The starting design is a 115-residue nanobody directed at an EthD domain-containing protein from Novosphingobium sp., and it sits against a surface made mostly of loops. All structures and binding outcomes here come from computation, not measurement.

Target sequence: MYKLIYLARRNPTVSRKDWPETWVSHAKFANQFAFVANDITYSCYCNRIDQPTLEGRPVDLPELSHDHDGVAVGVSKTVETLQGGGFSKEERALIDKDELRVFDMLTPKFSYYCTETVLKDGKYGEYGIIRFLARKPGLSREAFEERFNGAHAEVARGALDEAAVRYAHDHPIHDPLPLFPFDAIIDSWFASEDDAVRALLDPAISQDLEQFCDMDRSVTMLTHAYRRRDQD

Starting nanobody: QVQLVESGGALVQPGGSLRLSCAASGFAFSDTGTRWYRQAPGKEREWVAGMSFDGSLTSYEDSVKGRFTISRDDARNTVYLQMNSLKPEDTAVYYCNVFLGLDYWGQGTQVTVSS

Folding the sequences together gives this model.
Amino acid sequence: MYKLIYLARRNPTVSRKDWPETWVSHAKFANQFAFVANDITYSCYCNRIDQPTLEGRPVDLPELSHDHDGVAVGVSKTVETLQGGGFSKEERALIDKDELRVFDMLTPKFSYYCTETVLKDGKYGEYGIIRFLARKPGLSREAFEERFNGAHAEVARGALDEAAVRYAHDHPIHDPLPLFPFDAIIDSWFASEDDAVRALLDPAISQDLEQFCDMDRSVTMLTHAYRRRDQD
Amino acid sequence: QVQLVESGGALVQPGGSLRLSCAASGFAFSDTGTRWYRQAPGKEREWVAGMSFDGSLTSYEDSVKGRFTISRDDARNTVYLQMNSLKPEDTAVYYCNVFLGLDYWGQGTQVTVSS
């Protein structure tokens, strides 16, 4: 089972207000192709929550990105499906043209293809905290992976087992992308915005990440999965 | 190594025109979308115009539509903002911006519209 995860910035001609509709129109366009509809077993489009709330009141969460507009997740048995292997040359040109109106750049420049380690299994919740992690300068990939898969996984269990309905560590199958140089991704899912916000107020994960991640290049997103498709 | 340099800001009378330039190094404007922002004294920085990475789509803040035009010269790796029918309300420092995993800004260029 493979995951596509991408961290989107909207096209300069799209307002923040129009972004969710513009983005979902792209999702609907892509879903017209049979291999997308049939071979992607789960997908979600997760819009940034601009003003987090807890119990109806605004909360200031300074670690959250306001520079990115959303996160998309796609799941398939094969990575080729997620990479658009079912498109003809002509169909790929149509998809690229649609990306030109939606995103700040073409999706291969910011898309991650991953395997996953599921730390708590469950259905995806409506609210997601997704963390894109860059390793500290000077830290080897091996040392980063040892910490991430070892001690940090235990920190994640302590922080998320009660709060999240599902969470996983995602392992890119390729080198970090030049403009979005991430070494690992954490996806965690919650039944409510309040549950997600309470999890962000617990500093345990971010404090541990500071020990082995470059926090200036790493990105934390709080999102609402406003479009989901699950092929039971 | 990514760098943006704005130029062309000046003092002009109402109704005048200016063309701002934003020269880039360390990347090509054809690789990402481009934005112009402005910041008037005591105000938040506001979006003025945007251009898609292939240059085919543009949009403008309502108060500048029909007066301002964003354009690009790929051979010079430079983005322009042509500003016509300038008003005192257009007085601001103008910035160009790109997103390359992080937001990059120039130092800004001052435009002053007064009689």

Residues are numbered sequentially along each chain, not by an antibody scheme. In CDR1, D31 pairs with target K109, while T32, G33 and R35 converge on target D104. CDR2 rests on target T13 and the stretch from L100 to L106. CDR3 reaches target R9, H68, L179 and F180. This design is the first reference, the standard against which candidates are judged until one surpasses it.

## Candidate 1: T32V and F99G

Binder T32 hydrogen-bonds to target D104, and binder F99 packs against target R9, H68 and F180. With T32V and F99G, the nanobody is predicted to bind far less avidly than the reference.

V32 settles against target M105, but G99 only grazes the surface. New backbone hydrogen bonds from binder G101 apparently cannot make up for the missing ring and hydroxyl, whose separate costs are unknown.

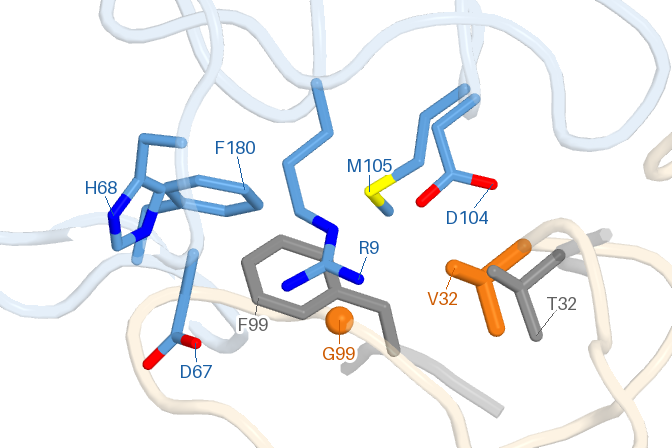
F99G and T32V near target R9, H68, D104 and M105, with old side chains gray, new ones orange and target residues blue. Only one of the repeated predictions is pictured each time, with dashes for its possible hydrogen bonds; the text follows the consensus of the predictions, so the two can differ.

## Candidate 2: F99Y, G101W and D103A

All these mutations lie in CDR3, where F99 provides packing, G101 skims target H68, L179 and F180, and D103 forms a salt bridge with target R9. In predicted binding, the combination is far inferior to the reference.

Y99 lies against target R9 and D67, and W101 spreads across target F180, P181, F182 and R217. A103 gives up the salt bridge, and binder L57 leaves target R101. These losses may outweigh the broad new aromatic contact.

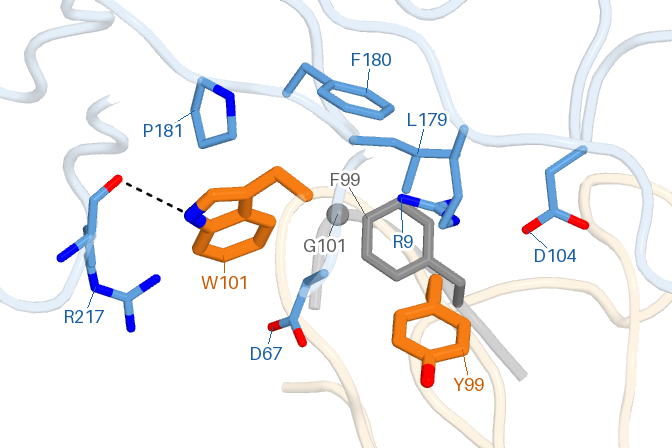
F99Y and G101W among target R9, D67, F180, P181 and R217.

## Candidate 3: F99G and D103A

This candidate removes both the ring of F99 and the charge of D103, each of which meets target R9. With both mutations in place, the target is expected to be engaged much worse than by the reference.

G99 hardly reaches R9, and A103 has no lasting contact. Binder N97 picks up a hydrogen bond to R9, but binder T32 loses its bond to target D104. Stripping CDR3 probably unsettles the neighbouring loops too.

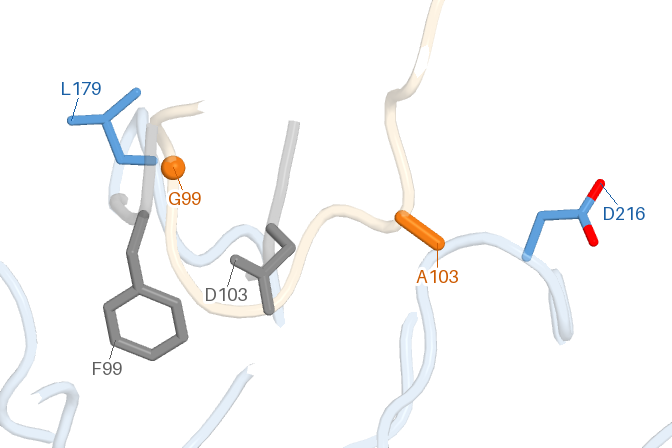
F99G and D103A near target L179 and D216, with the old binder superimposed on the new pose.

## Candidate 4: L57S and G101Y

L57S shortens a CDR2 side chain that rests on target R101, and G101Y adds a ring where glycine skims target L179 and F180. The model suggests that the pair leaves affinity far lower than before.

No reliable pose emerges, so there are no new contacts to read. Lost packing and crowding in CDR3 are both plausible causes.

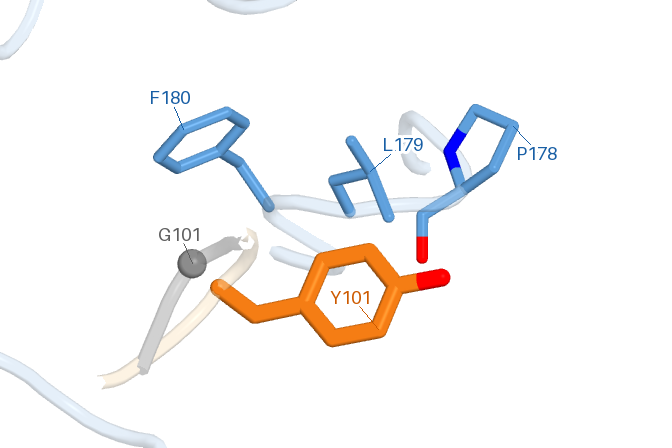
G101Y beside target P178, L179 and F180, with the variant overlaid on the reference pose.

## Candidate 5: R35Y, T58H and F99E

Binder R35 hydrogen-bonds to the backbone of target R10, lies on P12 and pairs with D104. Binder T58 brushes target T13, and F99 packs in CDR3. Relative to the reference, R35Y, T58H and F99E seem to strongly disfavor the modelled complex.

The binder cannot be placed with confidence. Tyrosine cannot reproduce the charge pairing of arginine, and glutamate would bring an acid near target D67. Either could contribute.

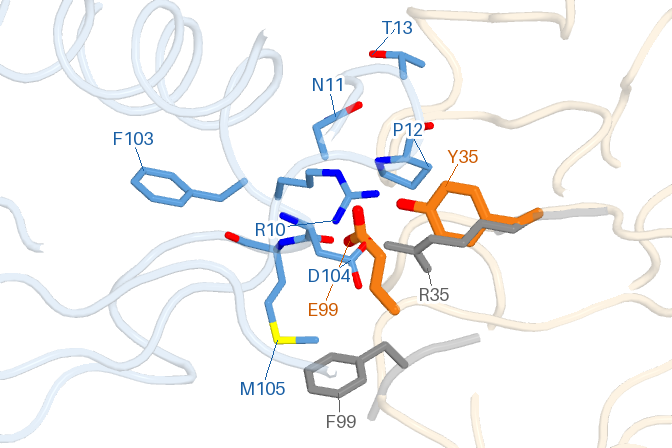
F99E and R35Y near target R10, P12, D104 and M105, overlaid on the reference pose.

## Candidate 6: G50L, L57F and T58E

In CDR2, G50 grazes target P12 and T13, L57 rests on target R101, and T58 brushes T13. The binder carrying G50L, L57F and T58E should, by prediction, bind much less avidly than the reference.

Its pose is uncertain. The added bulk may not fit against the target loop around P12, though no single mutation can be blamed.

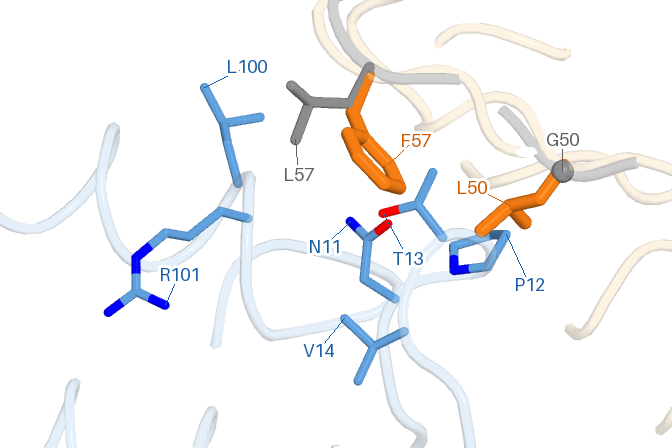
L57F and G50L near target P12, T13 and R101, overlaid on the reference pose.

## Candidate 7: F99P and G101W

F99P replaces the ring lying on target R9, H68 and F180, while G101W enlarges the glycine near target L179. In terms of computed binding, this makes the nanobody far inferior to the reference.

No dependable pose is found. Proline restricts the backbone and glycine frees it, so gaining one and losing the other may distort CDR3.

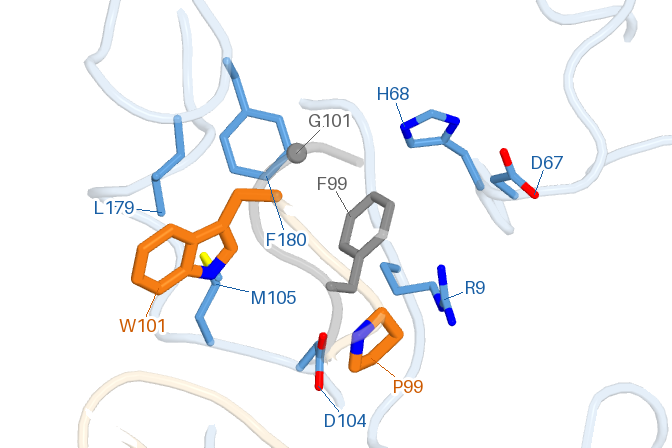
F99P and G101W near target R9, H68, L179 and F180, overlaid on the reference pose.

## Candidate 8: F53L

Binder F53, in CDR2, packs against target L100, D104, M105 and L106. With F53L in place, the target is predicted to be engaged better than by the reference, and this candidate takes over that role.

L53 keeps contact with target L100 and M105. Binder T32 now also lies against M105, although the salt bridge from binder D31 to target K109 lapses. A smaller, flexible hydrophobic side chain probably suits this aliphatic patch better than a flat ring.

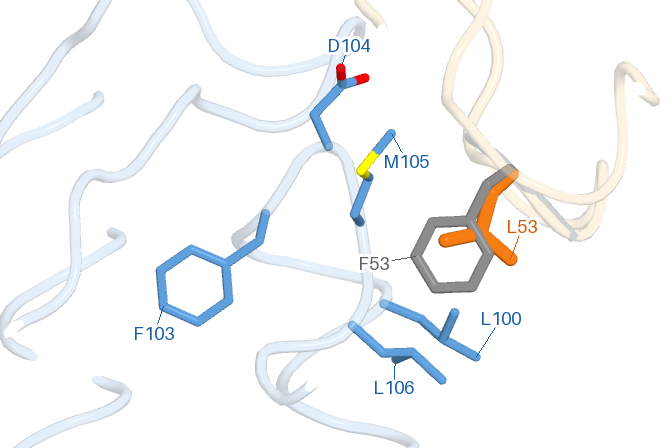
F53L against target L100, D104, M105 and L106.

## Candidate 9: G101Y

On the reference that now carries L53, G101Y alone puts a ring where glycine lightly touches the target around L179 and F180. The model suggests that it leaves affinity much lower than before.

No trustworthy pose results. The loop as it stands, with F99 and L102 close by, seems unable to accommodate tyrosine.

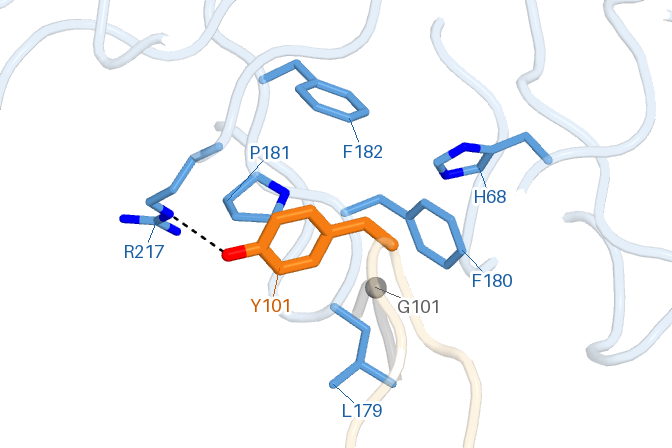
G101Y near target H68, L179, F180, P181, F182 and R217.

## Candidate 10: S52N and L102R

Binder S52 only skims target N11, P12, T13 and L100, and binder L102 is at the fringe of target D216 and R217. Relative to the reference, S52N and L102R seem to favor the computed complex, and both are carried forward.

N52 lies against target N11 and hydrogen-bonds to the backbone of target L100, plausibly because its amide reaches farther than a hydroxyl. R102 approaches the like charge of target R217, which offers no obvious benefit. The contacts thus point to N52, although it is not tested alone.

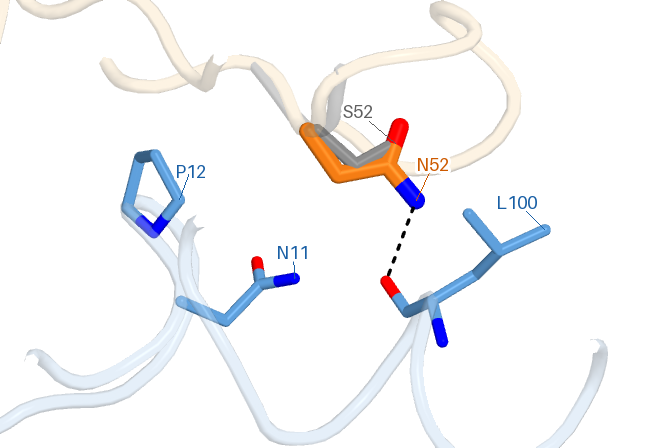
S52N beside target N11, P12 and L100.

## Candidate 11: F99I, G101Y and R102K

In the current reference, F99 packs against target R9, D67, H68 and F180, G101 grazes target L179 and F180, and R102 sits near target R217. The binder with F99I, G101Y and R102K is expected to bind more avidly, and it becomes the reference.

I99 packs on target R9 and D67 and bonds to R9 through its backbone. Y101 covers target F180, P181, F182 and R217, with backbone hydrogen bonds to H68 and L179. K102 makes little contact, easing the apparent charge conflict. Elsewhere, binder F27 meets target L179 and D31 regains target K109, while T32 loses its bond to target D104.

Tyrosine at 101 is costly in candidate 9, so its value depends on context. Isoleucine may free space around target F180 that phenylalanine occupied, though positions 52 and 102 also differ.

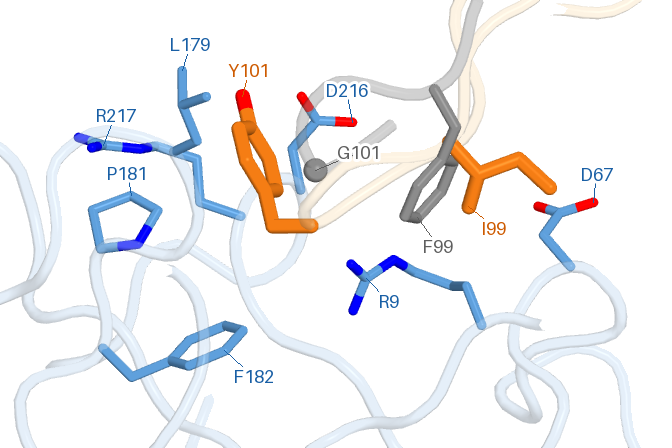
F99I and G101Y among target R9, D67, L179, P181, F182 and R217.

## Candidate 12: G33Y and Y101H

Binder G33 forms a backbone-to-backbone hydrogen bond with target D104, and Y101 covers the target from F180 to F182. In predicted binding, G33Y with Y101H is far inferior to the reference.

The complex has no well-defined pose. A ring at 33 may obstruct the close backbone approach, and histidine offers a smaller, more polar face to the target's aromatic patch.

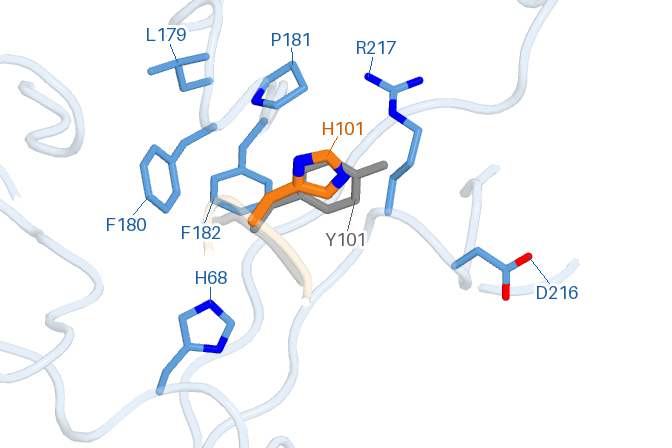
Y101H near target H68, F180, P181, F182 and R217.

## Candidate 13: G33P and S59P

Prolines replace G33, the backbone partner of target D104, and S59, which rests on target T13. With both in place, the target is expected to be engaged far worse than by the reference.

The placement is again unreliable. Proline has no backbone NH to donate and constrains the chain, which could disrupt either site.

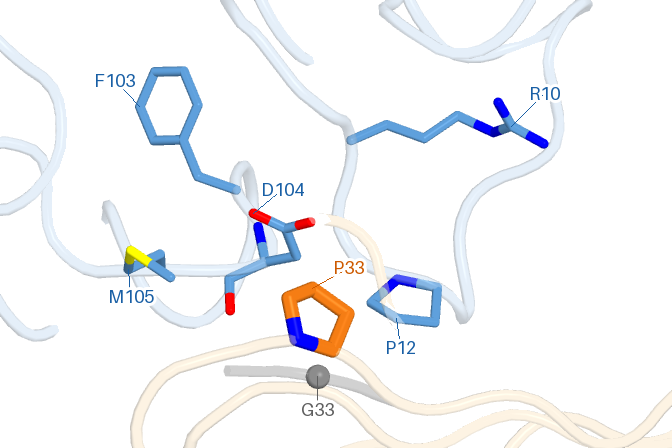
G33P near target R10, P12, D104 and M105, overlaid on the reference pose.

## Candidate 14: R35D

R35D reverses the charge of a binder residue that hydrogen-bonds to the backbone of target R10 and lies along P12. The model suggests that it leaves affinity far lower than before.

No credible pose remains, and here a single mutation is responsible. Aspartate is probably too short for these contacts, cannot donate the hydrogen bond, and may be repelled by target D104.

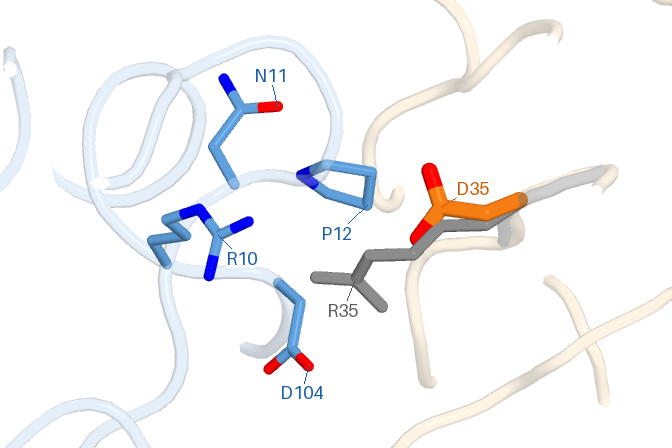
R35D near target R10, N11, P12 and D104, overlaid on the reference pose.

## What the target asks of a binder

The best design is candidate 11, which differs from the start by S52N, F53L, F99I, G101Y and L102K. It has a confidently modelled interface and is predicted to bind far better than the starting nanobody.

Final sequence: QVQLVESGGALVQPGGSLRLSCAASGFAFSDTGTRWYRQAPGKEREWVAGMNLDGSLTSYEDSVKGRFTISRDDARNTVYLQMNSLKPEDTAVYYCNVILYKDYWGQGTQVTVSS

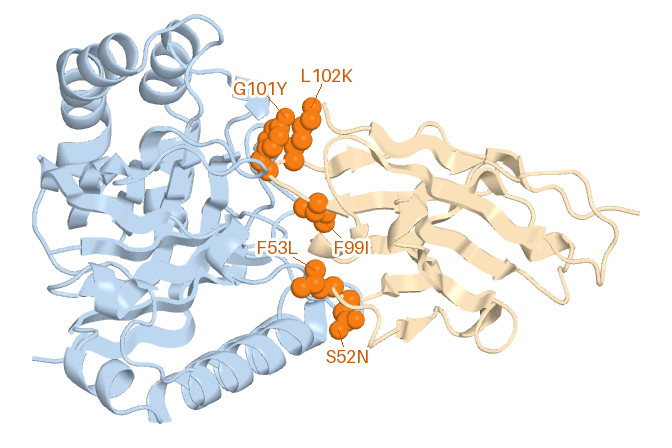
The final complex, with the target pale blue, the binder pale orange and the side chains changed from the start as orange spheres.

In and beside CDR1, the predictions favor arginine at 35, reaching target R10 and P12. They also support keeping glycine at 33 against the backbone of target D104, though it is only ever changed alongside other residues. In CDR2, they favor leucine over phenylalanine at 53 for target L100, M105 and L106, and probably an amide at 52 to reach the target backbone.

In CDR3, the favored arrangement is a combination: branched, hydrophobic I99 against target R9 and D67, tyrosine at 101 across target F180 to F182, and lysine at the edge in position 102.

The predictions weigh most directly against an acid at 35 and against tyrosine at 101 in an otherwise unchanged CDR3. Combinations that strip position 99 to glycine, remove D103, replace L57 or introduce proline at the interface also fare poorly, even in cases where new contacts appear.